Side-chain replacements in a minibinder for a bacterial NUDIX hydrolase

The target is a bacterial NUDIX hydrolase, with this sequence: MFTYKYPRPALTVDCAIFCKIKSIYHILLIQRANPPFQKLWAFPGGFVDIDEDIDAAAYRELKEETGFEGLALCQFKTYGKPDRDPRGRTVSVVYYAILESENLPIVKGEDDALKADWIPLNHLPELAFDHQKILSDLLDYLQF

The starting binder is a helical design of 64 residues: SEPERLLEIAREYFDAGVGGKNVRKYLKKFVKLVKSWEELMRLIAPVENPILRMRALAEWDKHQ

Predicted structure:
Amino acid sequence: MFTYKYPRPALTVDCAIFCKIKSIYHILLIQRANPPFQKLWAFPGGFVDIDEDIDAAAYRELKEETGFEGLALCQFKTYGKPDRDPRGRTVSVVYYAILESENLPIVKGEDDALKADWIPLNHLPELAFDHQKILSDLLDYLQF
Amino acid sequence: SEPERLLEIAREYFDAGVGGKNVRKYLKKFVKLVKSWEELMRLIAPVENPILRMRALAEWDKHQ
Repeated sequence: MFTYKYPRPALTVDCAIFCKIKSIYHILLIQRANPPFQKLWAFPGGFVDIDEDIDAAAYRELKEETGFEGLALCQFKTYGKPDRDPRGRTVSVVYYAILESENLPIVKGEDDALKADWIPLNHLPELAFDHQKILSDLLDYLQF
Repeated sequence: SEPERLLEIAREYFDAGVGGKNVRKYLKKFVKLVKSWEELMRLIAPVENPILRMRALAEWDKHQ
């Protein structure tokens, strides 16, 4: 049974989580295991289910990919450049949170399928998709 | 085959437009049984809806 009359983009969410330790900001990233962007790093994120609230999807994807929860996410901006995702046509709603801690929170994704880690902003790895552009915009917005 | 059956169940939930949690559930089960990228591409090639194909690729990426 087909339920769509017109072509449409898939909706995704991405989470930029910052944690400040002794004046150094770290961002929570995951390392991609498979194509596209194998071994590159990306924000935690994924697809919004058809019957799922967009905000709920952001919290769910963050927990599934990093184990991290118990924070309040702020919606930042939507990114929809037609070629941003080589897998197909996607639109992403980007969320962020800013934490401060004496030690970096422990993070671990479900089934150990993805490598999640806190990366200092002064030693960023290569990022997947359009995530470098998104991060640059977000750093300007947050005045980091 | 069992991977084909799981993918078909996911497609049925996807096409119905309800039970998005079940789409994720069955795609996760599906990718656990797929042995290689080549098998994945062969199995999802008949899937007509490009969004469902993208979701299967995303689950594969997360599984390894």

The site on the target spans strand residues such as Arg32 and Phe47, loops bearing Arg8, Asn34, Asp49 and Arg87, and the helical residues Glu61, Glu64 and Glu65. All structures and effects on binding described here are computed predictions, not measurements. Each step alters the incumbent, the best design so far.

1. Problem: Binder Arg55, in helix 4, lies against target Phe47 and forms a salt bridge with target Asp49. What does Arg55→Met do? Solution: The score is about level, and the starting design stays. Methionine keeps the Phe47 contact, but the bridge goes, as does one from binder Lys28 to target Glu64. The charge at position 55 appears dispensable.

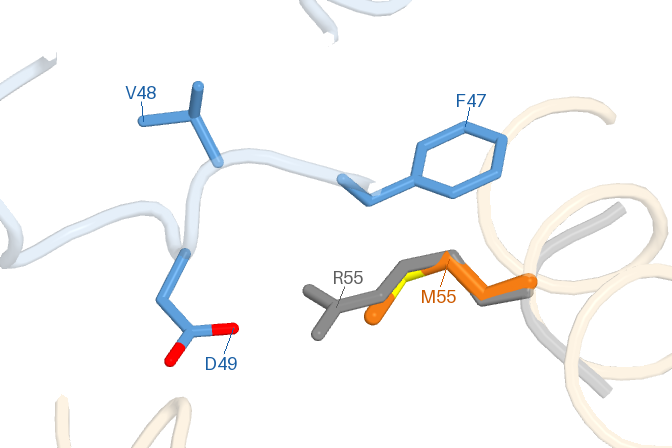
Arg55→Met, with the old side chain gray, the new one orange, and target Phe47, Val48 and Asp49 blue. The close-ups each come from a single predicted structure, whose polar contacts are dashed; a bond that most other predictions lack is treated as absent in the text.

2. Problem: Gly19, in a binder loop, grazes target Asp51. How does Gly19→Ser compare? Solution: It is superior by the score and becomes the incumbent. Serine also only grazes Asp51, so the contacts do not explain the gain.

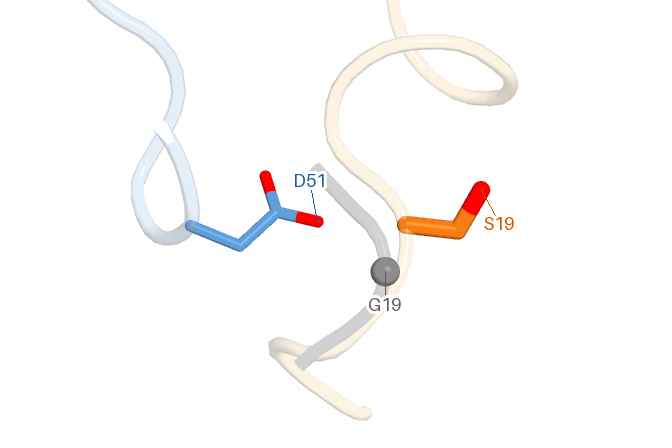
Gly19→Ser beside target Asp51.

3. Problem: Trp60, in binder helix 4, rests on target Asn34 and hydrogen-bonds to it through the backbone. What follows from Trp60→Leu? Solution: By the model, binding is about as likely, and Trp60 stays. Leucine hardly reaches Asn34, while binder Trp37 and Asp61 gain contacts there and Asp61 loses its bridge to target Arg87. These shifts may cancel.

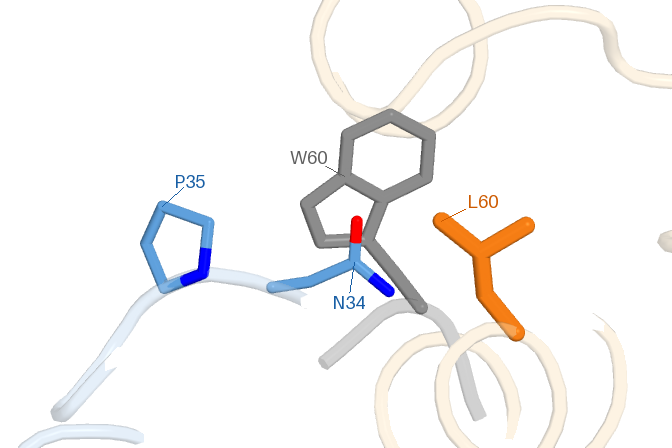
Trp60→Leu near target Asn34 and Pro35.

4. Problem: In helix 4, binder Met54 contacts target Phe47, Arg87, Gly88 and Arg89, while binder Arg55 meets target Phe47 and Asp49. How do Met54→Ile and Arg55→Ile fare together? Solution: The pair is far inferior by the score and is dropped. No reliable complex is predicted. Isoleucine branches near the backbone and may fit this helix face poorly, but neither replacement can be blamed alone.

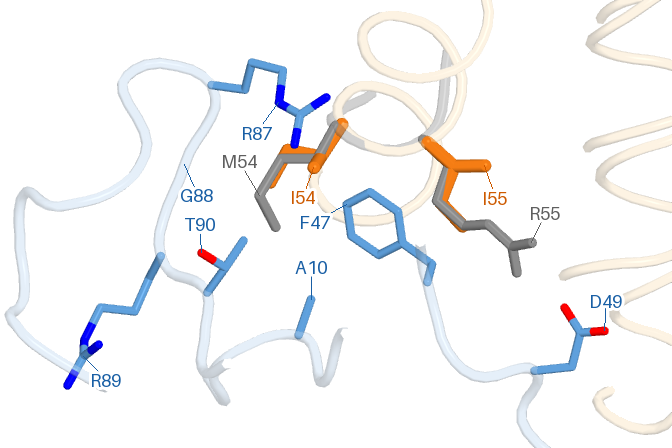
Met54→Ile and Arg55→Ile laid onto the incumbent's pose, near target Phe47, Asp49 and Arg87.

5. Problem: Binder loop residue Val18 brushes target Asp51. Does Val18→Ile matter? Solution: The score scarcely moves, so valine remains. Isoleucine skims target Ile50 and Asp51, probably too lightly to count.

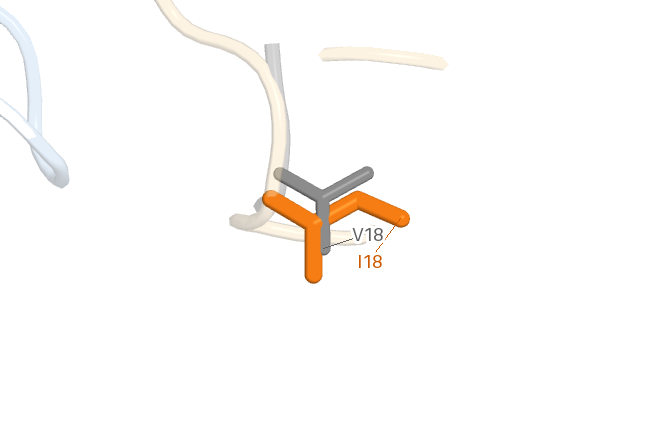
Val18→Ile, with no target residue close enough to draw.

6. Problem: Binder Lys62, in helix 4, forms a salt bridge with target Glu65, hydrogen-bonds to the backbone of target Gly45, and touches target Leu114 and the like-charged Arg32. What comes of Lys62→Ile? Solution: The variant is far less likely to bind, by the model, and is set aside. Its placement is uncertain, plausibly because isoleucine can supply neither polar interaction.

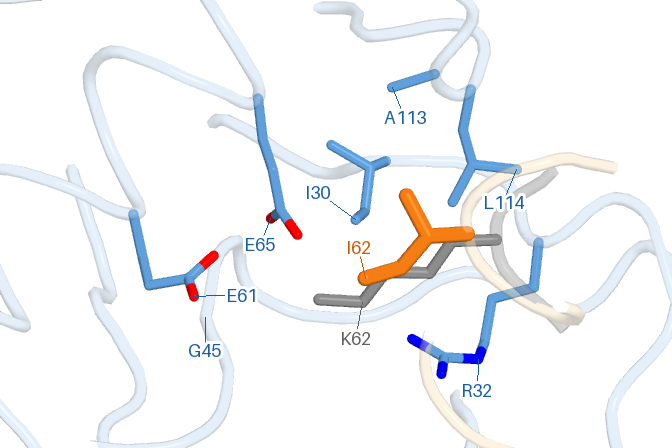
Lys62→Ile laid onto the incumbent's pose, among target Arg32, Gly45, Glu61 and Glu65.

7. Problem: Methionine is unbranched, like the binder lysine that reaches target Gly45 and Glu65. How does Lys62→Met perform? Solution: It too is far inferior by the score, with no dependable placement, and Lys62 stays. Since both nonpolar shapes fail, the charged amino group is probably what this acidic spot needs.

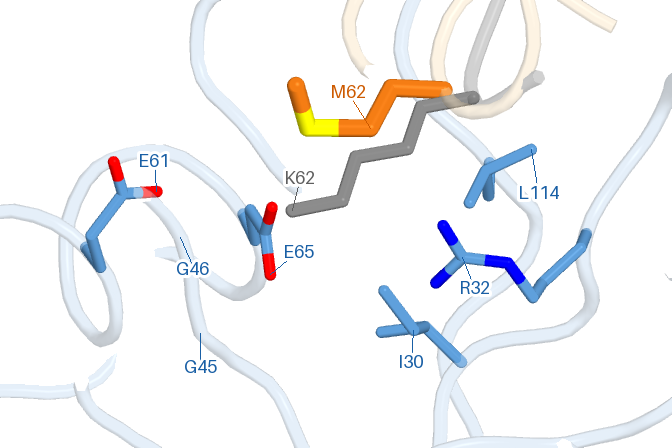
Lys62→Met laid onto the incumbent's pose, near target Gly45, Glu61 and Glu65.

8. Problem: Binder Asp61, in helix 4, forms salt bridges with target Arg32 and Arg87, shares backbone hydrogen bonds with Ala33 and Asn34, and touches Pro36. The backbone of binder His63, in the following loop, also bonds to Asn34. What about Asp61→Val with His63→Trp? Solution: By the model, binding becomes much less likely, and neither is kept. The binder cannot be placed with confidence. Lost charge is a plausible cause, but so is the added bulk.

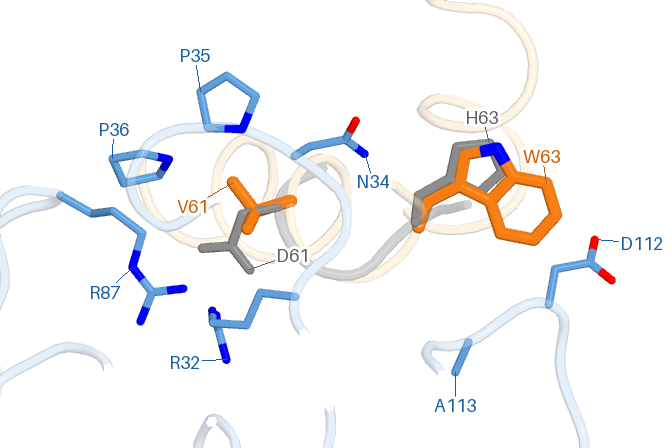
Asp61→Val and His63→Trp laid onto the incumbent's pose, near target Arg32, Asn34 and Arg87.

9. Problem: Asp61→Glu lengthens the binder acid that pairs with target Arg32 and Arg87. What is the effect? Solution: The two designs are comparable by the score, and aspartate stays. Glutamate preserves both bridges and the backbone bonds while adding contact with target Pro35, suggesting that either acid serves.

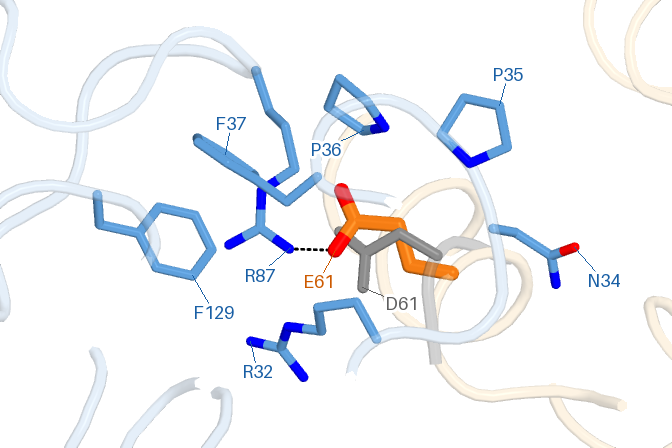
Asp61→Glu with target Arg32, Pro35, Pro36 and Arg87.

10. Problem: In helix 4, binder Leu57 leans on target Arg87, and binder Trp60 on target Asn34. What do Leu57→Met and Trp60→Leu do jointly? Solution: The pair is superior by the score, and both enter the incumbent. Each keeps its partner. Binder Trp37, Met54 and Asp61 gain packing against target Asn34, Thr90 and Arg32 respectively, although Asp61 loses its Arg87 bridge. Because Leu60 alone is neutral in step 3, Met57 seems to make the difference, perhaps by flexing to fit along Arg87.

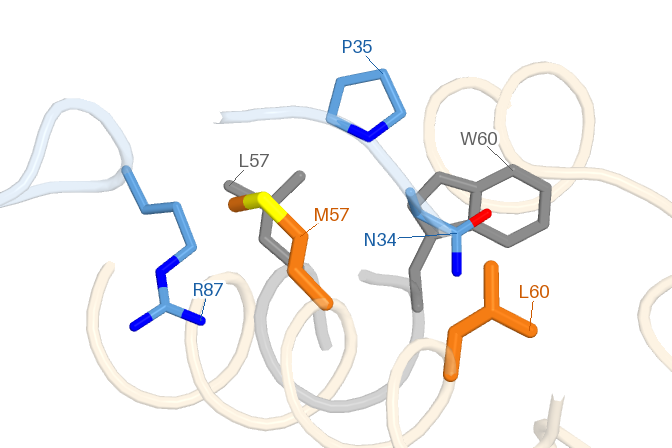
Leu57→Met and Trp60→Leu with target Asn34, Pro35 and Arg87.

11. Problem: Binder Ser19 makes only glancing contact with target Asp51. Where does Ser19→Tyr rank? Solution: It is far inferior by the score, so serine is retained. No trustworthy arrangement emerges. A loop that accepts glycine and serine may lack room for an aromatic ring.

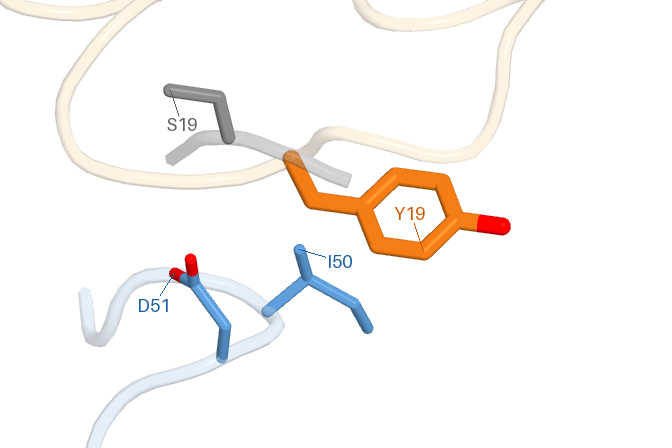
Ser19→Tyr laid onto the incumbent's pose, beside target Ile50 and Asp51.

12. Problem: Trp37, in binder helix 3, covers target Asn34 and Pro35. What happens with Trp37→Val? Solution: The model rates it less likely to bind, and tryptophan stays. Valine reaches Asn34 but not Pro35, and binder Asp61 loses a hydrogen bond to Asn34. The broad ring probably suits this target loop better.

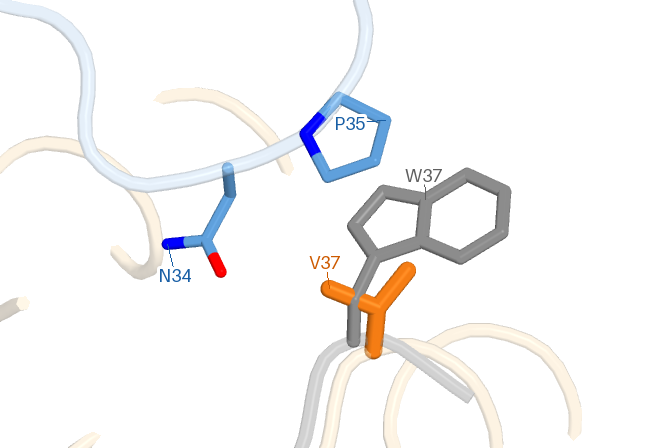
Trp37→Val next to target Asn34 and Pro35.

13. Problem: Lys21, in binder helix 2, just reaches target Asp49. Does Lys21→Arg change anything? Solution: The score is essentially unchanged, and the incumbent stands. Arginine brushes target Asp49 and Asp51 without forming a salt bridge, which suggests a peripheral position.

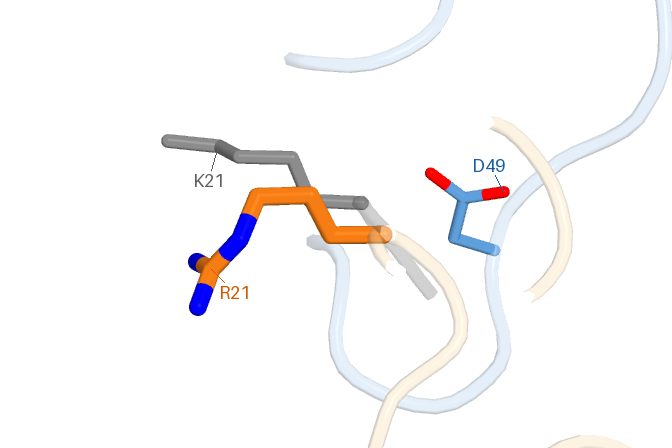
Lys21→Arg near target Asp49.

14. Problem: Binder Ala58, in helix 4, sits against target Phe47. How does Ala58→Asp fare? Solution: By the model it is far more likely to bind, and it becomes the incumbent. Aspartate keeps the Phe47 contact and forms a salt bridge with target Arg87, while binder Lys62 regains its bond to the target's Gly45 backbone. Giving Arg87 an acidic partner again probably outweighs some packing lost elsewhere.

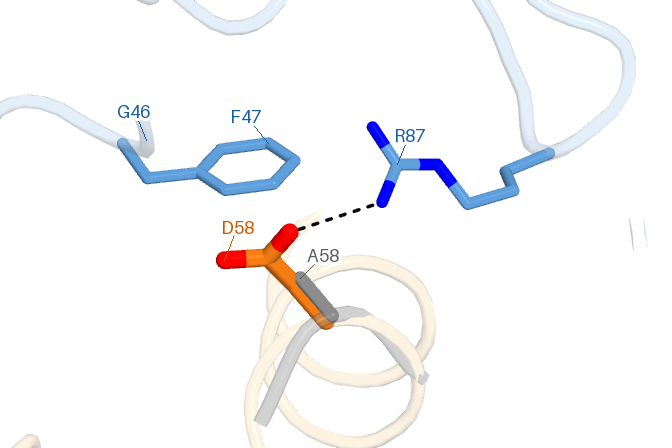
Ala58→Asp with target Gly46, Phe47 and Arg87.

15. Problem: Binder Met54 now nestles among target Phe47, Arg87, Gly88 and Thr90. What does Met54→Leu bring? Solution: The replacement is inferior by the score and is not kept. Leucine holds the first three contacts but misses Thr90, so methionine's longer reach seems useful.

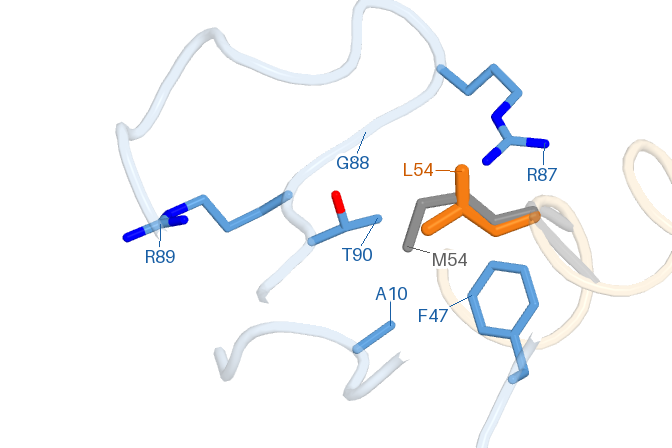
Met54→Leu among target Phe47, Arg87, Gly88 and Thr90.

16. Problem: Binder Asp15, in helix 1, lightly touches target Phe2, and binder Arg55 still engages target Phe47 and Asp49. How do Asp15→Glu and Arg55→Lys compare? Solution: The variant roughly ties by the score, leaving the incumbent in place. Both replacements conserve charge and contacts, which likely explains the tie.

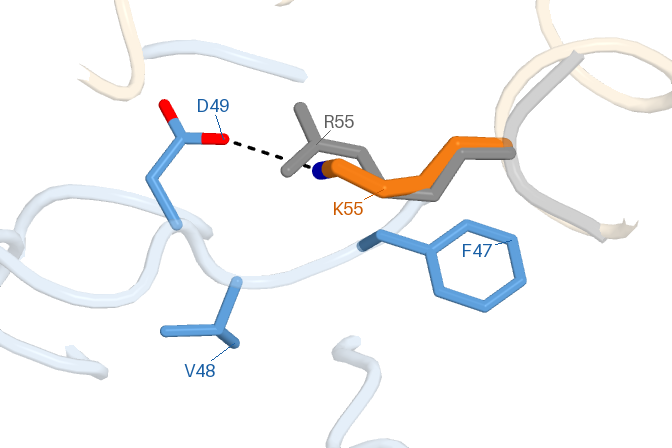
Arg55→Lys beside target Phe47, Val48 and Asp49.

17. Problem: Binder loop residue Asn49 has no lasting target contact, and binder Leu60 now only skims target Asn34. What results from Asn49→Asp with Leu60→Phe? Solution: The combination is superior by the score and is carried forward. The binder's new Asp49 forms a salt bridge with target Arg8, and its Phe60 settles against Asn34. Binder Asp15 also gains a backbone hydrogen bond with target Phe2. The charge pair, the ring or both could account for the gain.

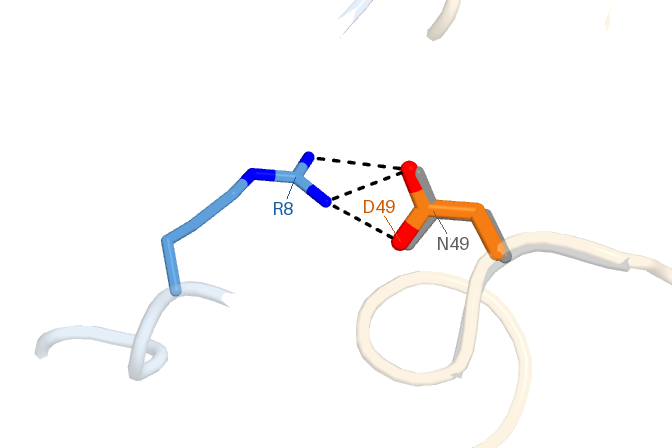
Binder Asn49→Asp beside target Arg8.

The best design overall comes from step 17 and is far superior to the start by the score, with a confidently predicted interface. It carries Gly19→Ser, Asn49→Asp, Leu57→Met, Ala58→Asp and Trp60→Phe.

Its sequence is: SEPERLLEIAREYFDAGVSGKNVRKYLKKFVKLVKSWEELMRLIAPVEDPILRMRAMDEFDKHQ

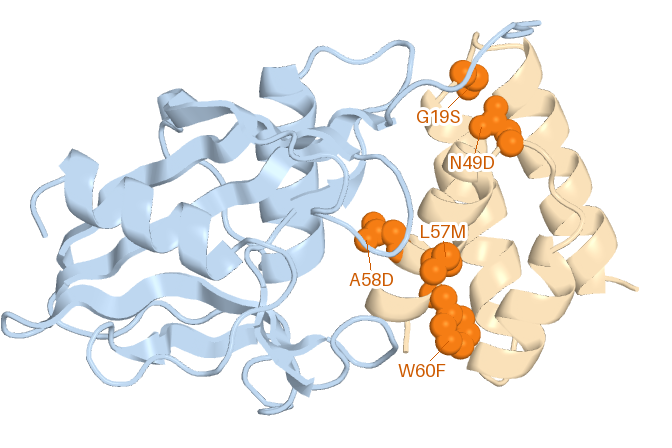
The final complex, with the target pale blue, the binder pale orange, and side chains that differ from the start as orange spheres.

The predictions favor a binder whose helix 4 carries the interface and matches the target's charges. On the binder, that means Asp58 facing target Arg87, either acid at 61 facing target Arg32, and Lys62 reaching target Glu61, Glu65 and the Gly45 backbone. Flexible methionines are preferred at binder positions 54 and 57, along the target's Arg87 loop, while position 55 accepts arginine, lysine or methionine against target Phe47.

Around this core, the predictions favor the binder's broad Trp37, its small Ser19, and Asp49 together with Phe60. They argue against nonpolar residues at binder position 62, tyrosine at 19, and shorter side chains at 37 or 54. Paired isoleucines at 54 and 55 are also disfavored, as is Val61 combined with Trp63.